# Antibody Fv substitutions against the cyanophage baseplate Pam3 plug gp18 domain-containing protein from Pasteurellaceae

Target (residues unprefixed): MTLKIYEVPVKNIPNQSLSVVVGGIGFDIELNTRLNEELYLSLKANGKSILNNRICRDRTPLISVEYLNVGNVNLAFFDTQGKQNPHYQALGTRYKLIFVER

Starting Fv (H: heavy, L: light, each numbered sequentially): VH: QVQLQESGPGLVKPSETLSLTCTVSGGSISDNYLSWIRQPPGKGLEWIGYIENPENTNYNPSLKSRVTISVDTAKNQFSLNLNSVTAADTAVYYCARERDKEKNGARLLLNLLVWGQGTPVTVSS VL: DIVMTQSPLSLPVTPGEPASMSCRSSQSLVDYFFIIFLDWYLQKPGQSPQLLIYLDSNRASGVSDRFSGSGSGTNFTLKISRVEAEDVGVYYCMQNYEGTLTFGPGTKVDIK

A model of the two together, with the target as the first chain:
């Protein structure tokens, strides 16, 4: 089994929606910034909602349980310059959204 | 097949700026991580920095005050400027890029760093 | 800053025999995904470095299955199951955990 890592190109704006294919699964991603400027993520896998408004923290897997069986796929934000939680102003540059497929 | 080739002067005087260019052929440099690495004579590898785009650069903290990496997508090239050089900057300089494989909304990161042949640079009076 | 060390610095080997070398980081290279941000590179004499192993245990495309990586947290091992003459060179580990890259000092492998 080969570990695969994908980068999702996200924009540096407070709210966005995008779609990617990882491991043969179509993911729909919604990013929302709340009033305290914390970033939240909602996720659909092949049209089925699997995350609803999950807070995004640095290097913290967003799918917390394996029973959803999304093909051994998980995702997290990574601060490429430190260990701070993602902020919308540097999404796609400093703060990257990464999928991991095992 | 992607190939990288470093070019620039092989001799630089102390206190001057070392300027190198890496030319990429057989593929585009857009949306790729582009790195410079150096190796002093008889010593190990030292990462200098990377650029993905002008807004996403990162540098080795020990060199950050002196280094600039830039990209010219029209020429399919990226460049290294290292200011105020001394004899300690004598090394073989390598450029490298990460190869991506897919473009379906996500970019697969294969850690298949493609390296140039290396160009020796001597800093000497 | 993450400090990388390697041992031994010089490793004489006999063709056909196994070989093993170690890499150590000053802090853990594992994140909450249980991904180990440690790569191995080989620089053969007179050549540019080439990627052998990425993320601790994954062989790069085209790399012989004689090479294997393993490790935990701060201690990592590269093994060659049967050494060949083409394996001569300097082996570097590299961390990519905190957005900067650090190479170890290298293990020089020579055929005896």
């Amino acid at each position: 089994m080969t570990l695969k890592i994908y980068e999702v190109p996200v924009k540096n704006i407070p709210n966005q929606s995008l779609s990617v294919v990882v491991g043969g699964i179509g993911f729909d991603i919604e990013l929302n910034t709340r009033l305290n400027e914390e970033l939240y993520l909602s996720l659909k896998a092949n049209g089925k909602s699997i995350l609803n408004n999950r807070i995004c923290r640095d290097r913290t897997p967003l799918i917390s349980v394996e029973y959803l069986n999304v093909g051994n796929v998980n995702l997290a934000f990574f601060d490429t310059q430190g260990k701070q939680n993602p902020h919308y102003q540097a999404l796609g540059t400093r703060y990257k959204l990464i999928f991991v497929e095992r | 097949q992607v190939q990288l080739q470093e070019s620039g002067p092989g001799l630089v005087k102390p206190s001057e700026t070392l300027s190198l260019t890496c030319t990429v052929s057989g593929g585009s440099i857009s949306d790729n991580y582009l790195s410079w690495i150096r190796q002093p004579p008889g010593k190990g590898l030292e990462w200098i920095g990377y650029i993905e785009n002008p807004e996403n650069t990162n540098y080795n903290p020990s060199l950050k005050s002196r280094v600039t990496i830039s990209v010219d997508t029209a020429k399919n090239q990226f460049s290294l400027n290292l200011n105020s050089v001394t004899a300690a900057d004598t090394a073989v300089y390598y450029c490298a890029r990460e190869r991506d494989k897919e473009k379906n909304g996500a970019r697969l990161l294969l850690n298949l760093l493609v390296w140039g042949q290396g160009t020796p640079v001597t800093v000497s009076s | 800053d993450i400090v990388m060390t390697q041992s031994p610095l010089s490793l004489p080997v006999t063709p056909g025999e196994p070989a093993s070398m170690s890499c150590r980081s000053s802090q853990s290279l594992v994140d909450y995904f249980f991904i180990i941000f440690l790569d191995w590179y080989l620089q053969k004499p007179g050549q540019s470095p080439q990627l052998l192993i990425y993320l601790d245990s994954n062989r790069a495309s085209g790399v012989s299955d004689r090479f294997s990586g393993s490790g935990s947290g701060t201690n990592f091992t590269l093994k060659i199951s049967r050494v060949e003459a083409e394996d001569v060179g300097v082996y570097y580990c590299m961390q990519n955990y905190e957005g900067t890259l650090t190479f170890g000092p290298g293990t020089k492998v020579d055929i005896k």

All structures and binding outcomes described here are computed predictions rather than experimental measurements.

## CDR-H2 and the CDR-L1 surface

Trial 1 introduces H:Thr57Lys and L:Phe34Gly, and the design scores above the starting Fv. The start has no reliably placed complex, whereas now H:Lys57 in CDR-H2 grazes target Gln81 and L:Gly34 in CDR-L1 grazes Arg102. Such light contacts explain little, although removing a bulky ring may let CDR-L1 settle against the target. This design becomes the current lead.

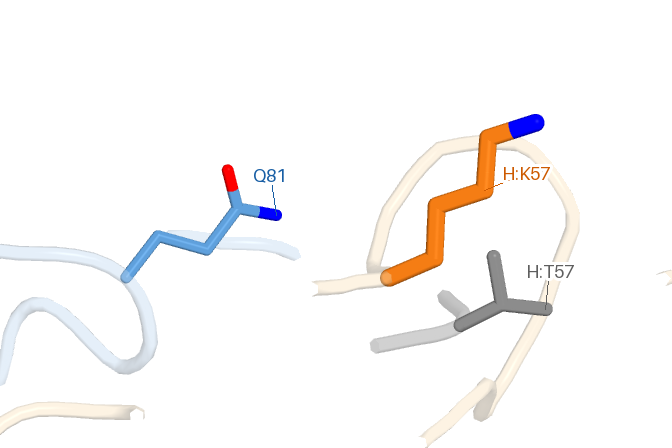
H:Thr57Lys beside target Gln81, with the old side chain gray, the new one orange and target residues blue. Here and below, any dashes link polar atoms that lie close in one sampled model; some don't hold up in repeat predictions, and the text doesn't count them.

Trial 2 combines the reversion H:Lys57Thr with L:Phe37Tyr and ranks lower than the current lead. L:Phe37 had rested against target Phe78, but the variant cannot be placed with confidence. Either the loss of lysine or a new hydroxyl at a nonpolar contact could be responsible. Neither substitution is kept.

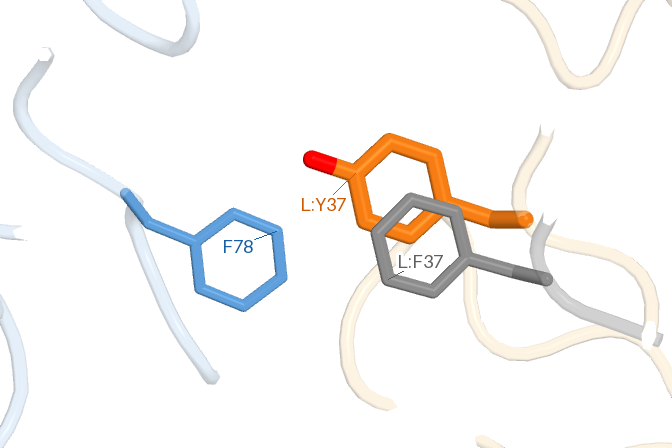
L:Phe37Tyr with target Phe78.

With H:Gly105Arg, H:Ala106Tyr and L:Ile35Leu, trial 3 scores far below the current lead. The binding mode becomes uncertain. Before, H:Gly105 brushed target Glu7, H:Ala106 lay against Tyr6, and L:Ile35 sat among Leu3, Ile5 and Val100. Enlarging small CDR-H3 residues may crowd the target strand, and leucine branches differently from isoleucine. All three substitutions are discarded.

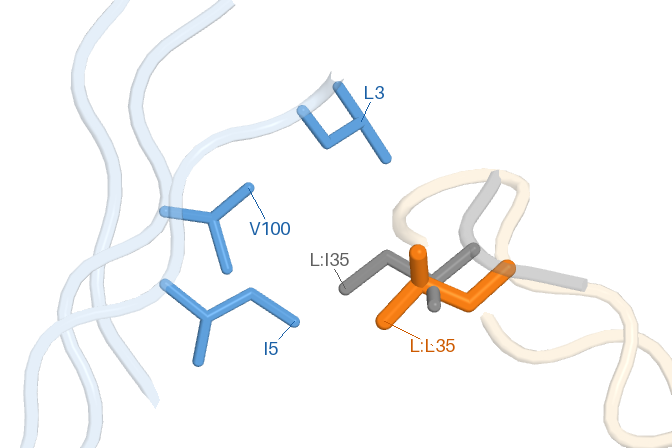
L:Ile35Leu with target Leu3, Ile5 and Val100.

Trial 4 makes L:Tyr32Arg, L:Phe33Leu, L:Ile35Val and L:Tyr97Leu, and the modelled interaction gets much stronger. L:Arg32 gives up the tyrosine's contact with target Arg59, keeps Thr60 and Pro61, and adds a hydrogen bond to Thr60. L:Leu33 exchanges Leu75 for Phe78 while retaining Pro61, Asn74, Ala76, Val100 and a backbone hydrogen bond to Arg102. L:Val35 reaches the same partners as isoleucine, and position L:97 in CDR-L3 loses its backbone hydrogen bond to Arg59.

The heavy chain also adjusts. H:Asn53 now meets Thr93, H:Asn56 leaves the Thr93 backbone to lie against Thr80, and H:Asn58 takes over from H:Tyr50 in hydrogen bonding to the Thr80 backbone. H:Tyr33 loses Lys96. Smaller aliphatic side chains in CDR-L1 may seat the whole Fv better, but no single substitution can be credited. All four pass into the current lead.

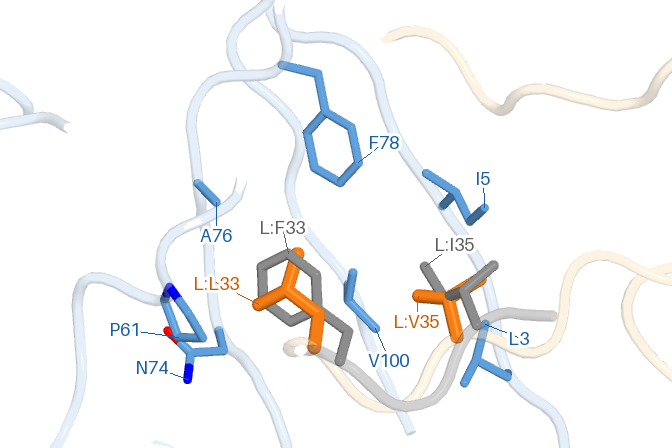
L:Phe33Leu and L:Ile35Val with target Leu3, Ile5, Pro61, Asn74, Ala76, Phe78 and Val100.

## The light-chain loops and the target N-terminus

Trial 5, comprising L:Arg32Lys, L:Phe37Trp, L:Ser57Tyr and L:Asn58Thr, ranks far lower than the current lead. Lysine keeps the charge and the Pro61 contact but loses Thr60, suggesting that arginine's guanidinium group matters. In CDR-L2, L:Thr58 only skims Leu3, whereas asparagine hydrogen bonded to its backbone and lay against Thr2. New contacts of L:Trp37 with Phe78 and L:Tyr57 with Leu3 do not compensate. Elsewhere, H:Asn104 loses its backbone bond to Val21, and H:Asn56 returns from Thr80 to Thr93 as H:Asn53 lets go. The variant is dropped.

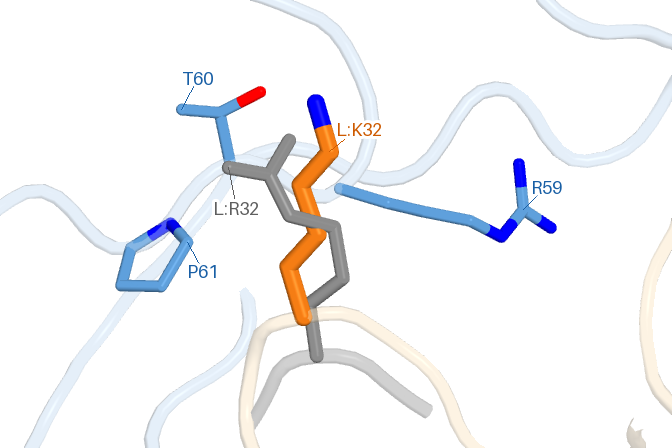
L:Arg32Lys with target Arg59, Thr60 and Pro61.

The modelled interaction gets weaker in trial 6, with L:Asp31Gly and L:Ser57Ala. Position L:31 loses a marginal contact with target Phe78, while L:57 skims Met1 as before. These contacts scarcely explain the decline, though glycine could loosen CDR-L1. The current lead stands.

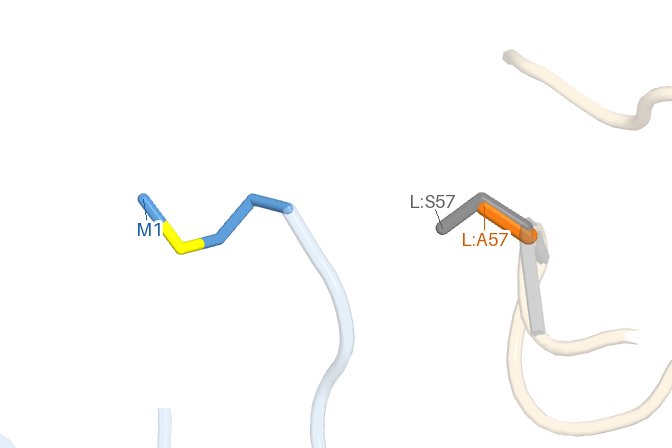
L:Ser57Ala with target Met1.

## CDR-H3, CDR-H2 and the neighbouring light-chain contacts

In trial 7, H:Asn104Trp, H:Arg107Asn and L:Ser57Phe together score far below the current lead. H:Trp104 spreads over target Tyr6, Val8, Val20 and Val22 but forfeits the backbone pairing with Val21. H:Asn107 loses both the salt bridge and the backbone pairing that arginine made with Glu7. L:Phe57 settles on Met1 and H:Leu108 reaches Phe78 and Ile98, while H:Asn53, H:Asn56 and H:Asn58 lose contacts with Thr93 or Thr80. Added hydrophobic contact appears to be a poor exchange for these directional bonds, and nothing is retained.

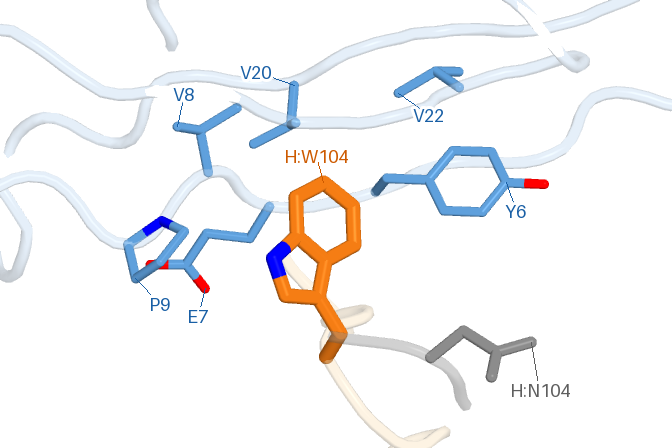
H:Asn104Trp with target Tyr6, Glu7, Val8, Pro9, Val20 and Val22, the old binder laid onto the new pose.

Trial 8 pairs H:Asn53Asp with H:Asn58Gln and ranks much lower. H:Asn53 had lain against target Thr93 and H:Asn58 had hydrogen bonded to the Thr80 backbone, but no dependable arrangement emerges for the variant. Aspartate adds charge beside H:Glu52 and H:Glu55, and glutamine extends the amide's reach, so either apparently conservative change could upset CDR-H2. Both asparagines stay.

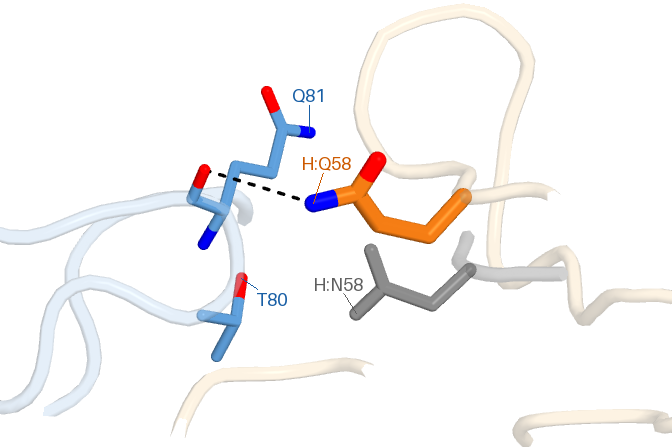
H:Asn58Gln with target Thr80 and Gln81.

For H:Lys101Glu, L:Phe37Trp and L:Leu101Tyr in trial 9, the design scores above the current lead and replaces it. The larger ring of L:Trp37 spans target Ile5 and Phe78, where phenylalanine by this stage reached only Ile5. Neither H:101 nor L:101 contacts the target consistently, before or after. Tryptophan is thus the most visible explanation, although indirect effects of the other two remain possible. Its presence in trial 5 shows how a grouped outcome can obscure an individual substitution.

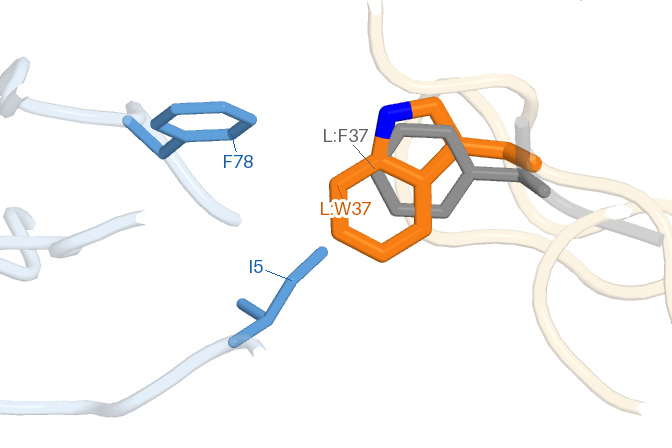
L:Phe37Trp with target Ile5 and Phe78.

Trial 10 tests H:Ala106Asn with L:Val35Leu, and the modelled interaction gets much weaker. Both positions keep their partners, target Tyr6 for H:106 and Leu3, Ile5 and Val100 for L:35. CDR-H2 shifts, however: H:Asn53 and H:Glu55 no longer rest on Thr93, and H:Asn56 moves there from Thr80. As in trial 3, a larger H:106 accompanies leucine at L:35, so either may fit poorly enough to displace the Fv. Alanine and valine remain.

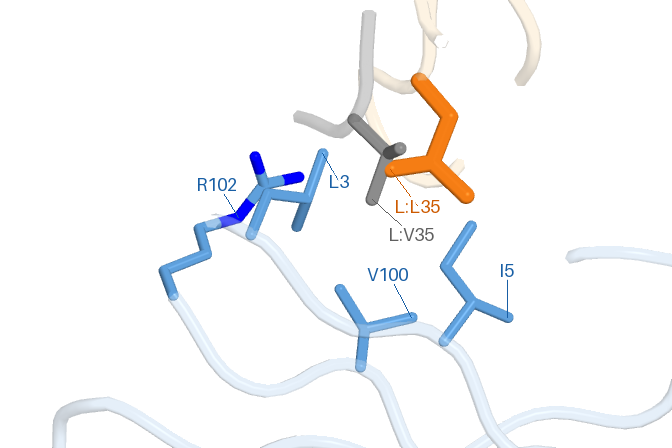
L:Val35Leu with target Leu3, Ile5, Val100 and Arg102.

## Polar contacts and the hydrophobic patch

H:Glu52Ala and the reversion L:Arg32Tyr place trial 11 far below the current lead. The variant has no well-defined complex. It removes the H:Glu52 salt bridge to target Lys96 and the L:Arg32 hydrogen bond to Thr60. Relieving the like-charge approach of H:Glu52 to Glu7 evidently does not offset the combined loss. Both substitutions are rejected.

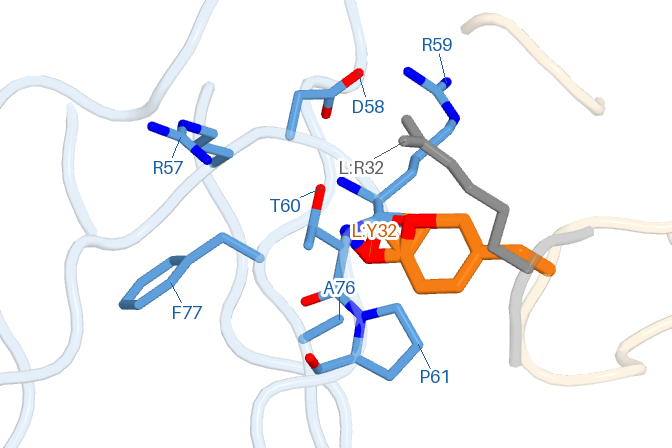
L:Arg32Tyr with target Arg57 through Pro61, Ala76 and Phe77.

Trial 12 brings together H:Glu55Phe, H:Leu109Arg, L:Leu33Phe and L:Leu55Asp, and it ranks far lower. Placement on the target is again uncertain. H:Glu55 had hydrogen bonded to Thr93, H:Leu109 had paired with the Ile5 backbone and lain against Ile5 and Glu7, and L:Leu55 had covered Leu3 and Ile5. Putting charges on these largely nonpolar contacts is plausibly costly. Phenylalanine at L:33 was accommodated in an earlier lead, so it is a less obvious cause. The current lead is unchanged.

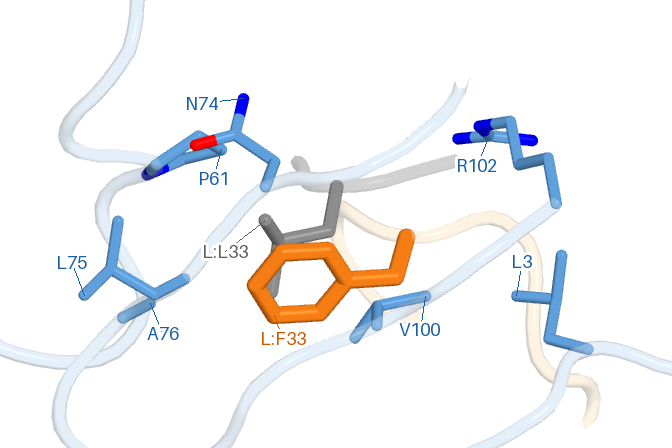
L:Leu33Phe with target Leu3, Pro61, Asn74, Leu75, Ala76, Val100 and Arg102.

## CDR-L1 and the adjoining light-chain surface

With L:Asp31Ile and L:Asn58Glu, trial 13 scores well below the current lead. L:Ile31 makes fuller contact with target Phe78, and L:Glu58 preserves the contacts with Thr2 and Leu3, including the hydrogen bond. These local contacts do not account for the large drop. Farther away, H:Asn56 again trades Thr80 for Thr93 and H:Asn53 loses Thr93, echoing trials 5 and 10. Neither substitution is carried forward.

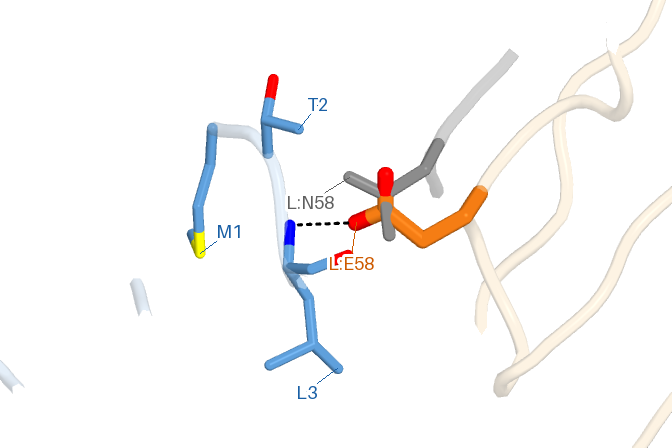
L:Asn58Glu with target Met1, Thr2 and Leu3.

Trial 14 introduces L:Asp31Gln and L:Leu33Met, and the modelled interaction weakens sharply. L:Gln31 lies against target Phe78 and L:Met33 adds Leu75 to the leucine's partners, but neighbouring L:Gly34 loses its backbone hydrogen bond to Arg102. The longer side chains may gain contact at the expense of loop geometry. The pair is set aside.

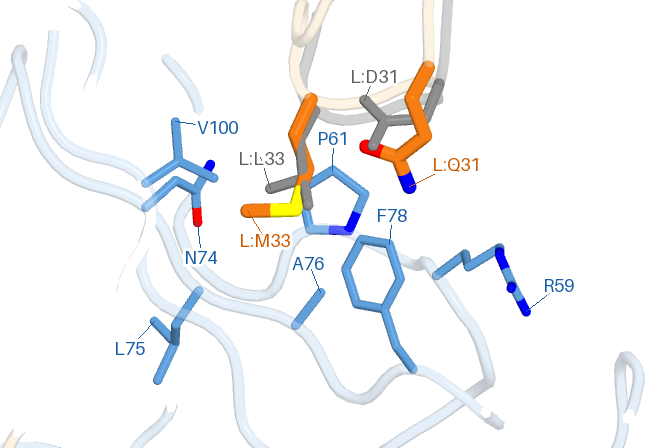
L:Leu33Met and L:Asp31Gln with target Arg59, Pro61, Asn74, Leu75, Ala76, Phe78 and Val100.

In trial 15, L:Asp31Glu with L:Trp37Tyr ranks lower than the current lead. L:Glu31 lies against target Arg59 without forming a salt bridge, and L:Tyr37 keeps Ile5 but loses Phe78. Every replacement of L:Asp31 so far accompanies a decline, hinting that this short carboxylate helps shape the loop, though none is tested alone. Aspartate and tryptophan are retained.

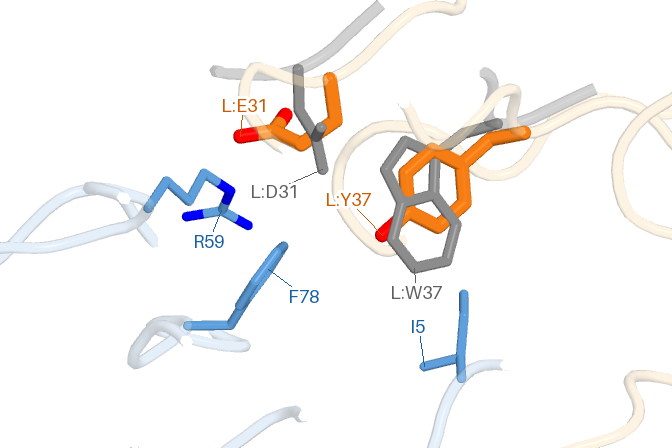
L:Trp37Tyr and L:Asp31Glu with target Ile5, Arg59 and Phe78.

Trial 16 combines H:Asn111Gly, L:Tyr54Arg and L:Leu97Ile and scores above the current lead. Position H:111 in CDR-H3 makes no lasting target contact in either form. Framework position L:54 shifts its glancing contact from Thr2 and Leu3 to Ile5, and L:97 still just reaches Arg59. L:Arg32 regains packing against Thr60, while L:Trp37 loses Ile5. The contacts offer no clear explanation for the gain. All three substitutions are kept.

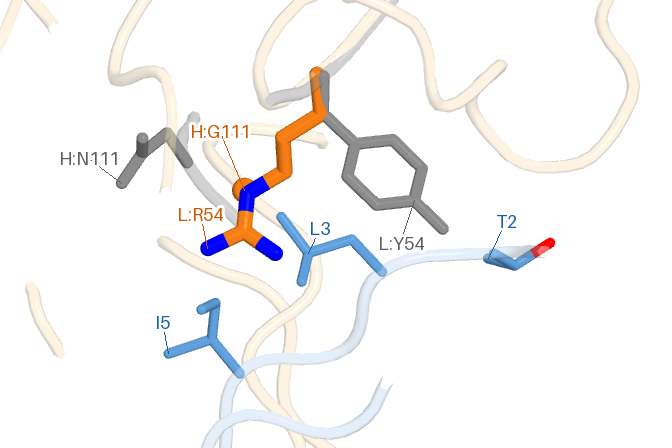
L:Tyr54Arg and H:Asn111Gly with target Thr2, Leu3 and Ile5.

## The assembled interface

The trial 16 design is the best overall, ranking far higher than the start with a confidently predicted interface. It carries H:Thr57Lys, H:Lys101Glu, H:Asn111Gly, L:Tyr32Arg, L:Phe33Leu, L:Phe34Gly, L:Ile35Val, L:Phe37Trp, L:Tyr54Arg, L:Tyr97Ile and L:Leu101Tyr.

Final Fv: VH: QVQLQESGPGLVKPSETLSLTCTVSGGSISDNYLSWIRQPPGKGLEWIGYIENPENKNYNPSLKSRVTISVDTAKNQFSLNLNSVTAADTAVYYCARERDEEKNGARLLLGLLVWGQGTPVTVSS VL: DIVMTQSPLSLPVTPGEPASMSCRSSQSLVDRLGVIWLDWYLQKPGQSPQLLIRLDSNRASGVSDRFSGSGSGTNFTLKISRVEAEDVGVYYCMQNIEGTYTFGPGTKVDIK

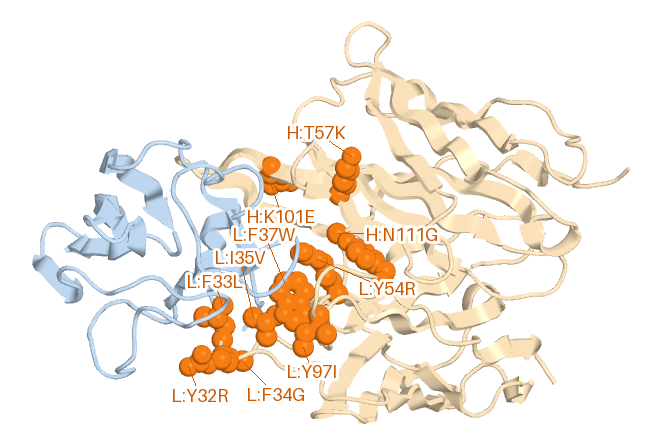
The whole final complex, with the target pale blue, the binder pale orange and side chains that differ from the start as orange spheres.

The predictions favor compact aliphatic residues on the target's hydrophobic patch: L:Leu33 against Pro61, Ala76, Phe78 and Val100, with L:Val35 and L:Leu55 against Leu3 and Ile5. A large aromatic at L:37 covers Phe78. Around this patch, L:Arg32 hydrogen bonds to Thr60, the L:33 and L:Gly34 backbones to Arg102, and L:Asn58 to the Leu3 backbone, while L:Glu98 forms a salt bridge with Lys83.

In the heavy chain, they favor CDR-H3 backbone pairing through H:Asn104 with Val21, H:Arg107 with Glu7 and H:Leu109 with Ile5, together with a small H:Ala106 beside Tyr6. Complementary charges join H:Arg107 to Glu7 and H:Glu52 to Lys96. CDR-H2 does best with polar residues, H:Asn53 and H:Glu55 at Thr93 and H:Asn56 through H:Asn58 at Thr80 and Gln81.

Since substitutions are always tested in groups, the cautions are inferences. The predictions disfavor enlarging H:105 or H:106, leucine at L:35, replacing L:Asp31, charging the leucine contacts at H:109 and L:55, and gaining hydrophobic contact at the cost of backbone hydrogen bonds or the seating of CDR-H2.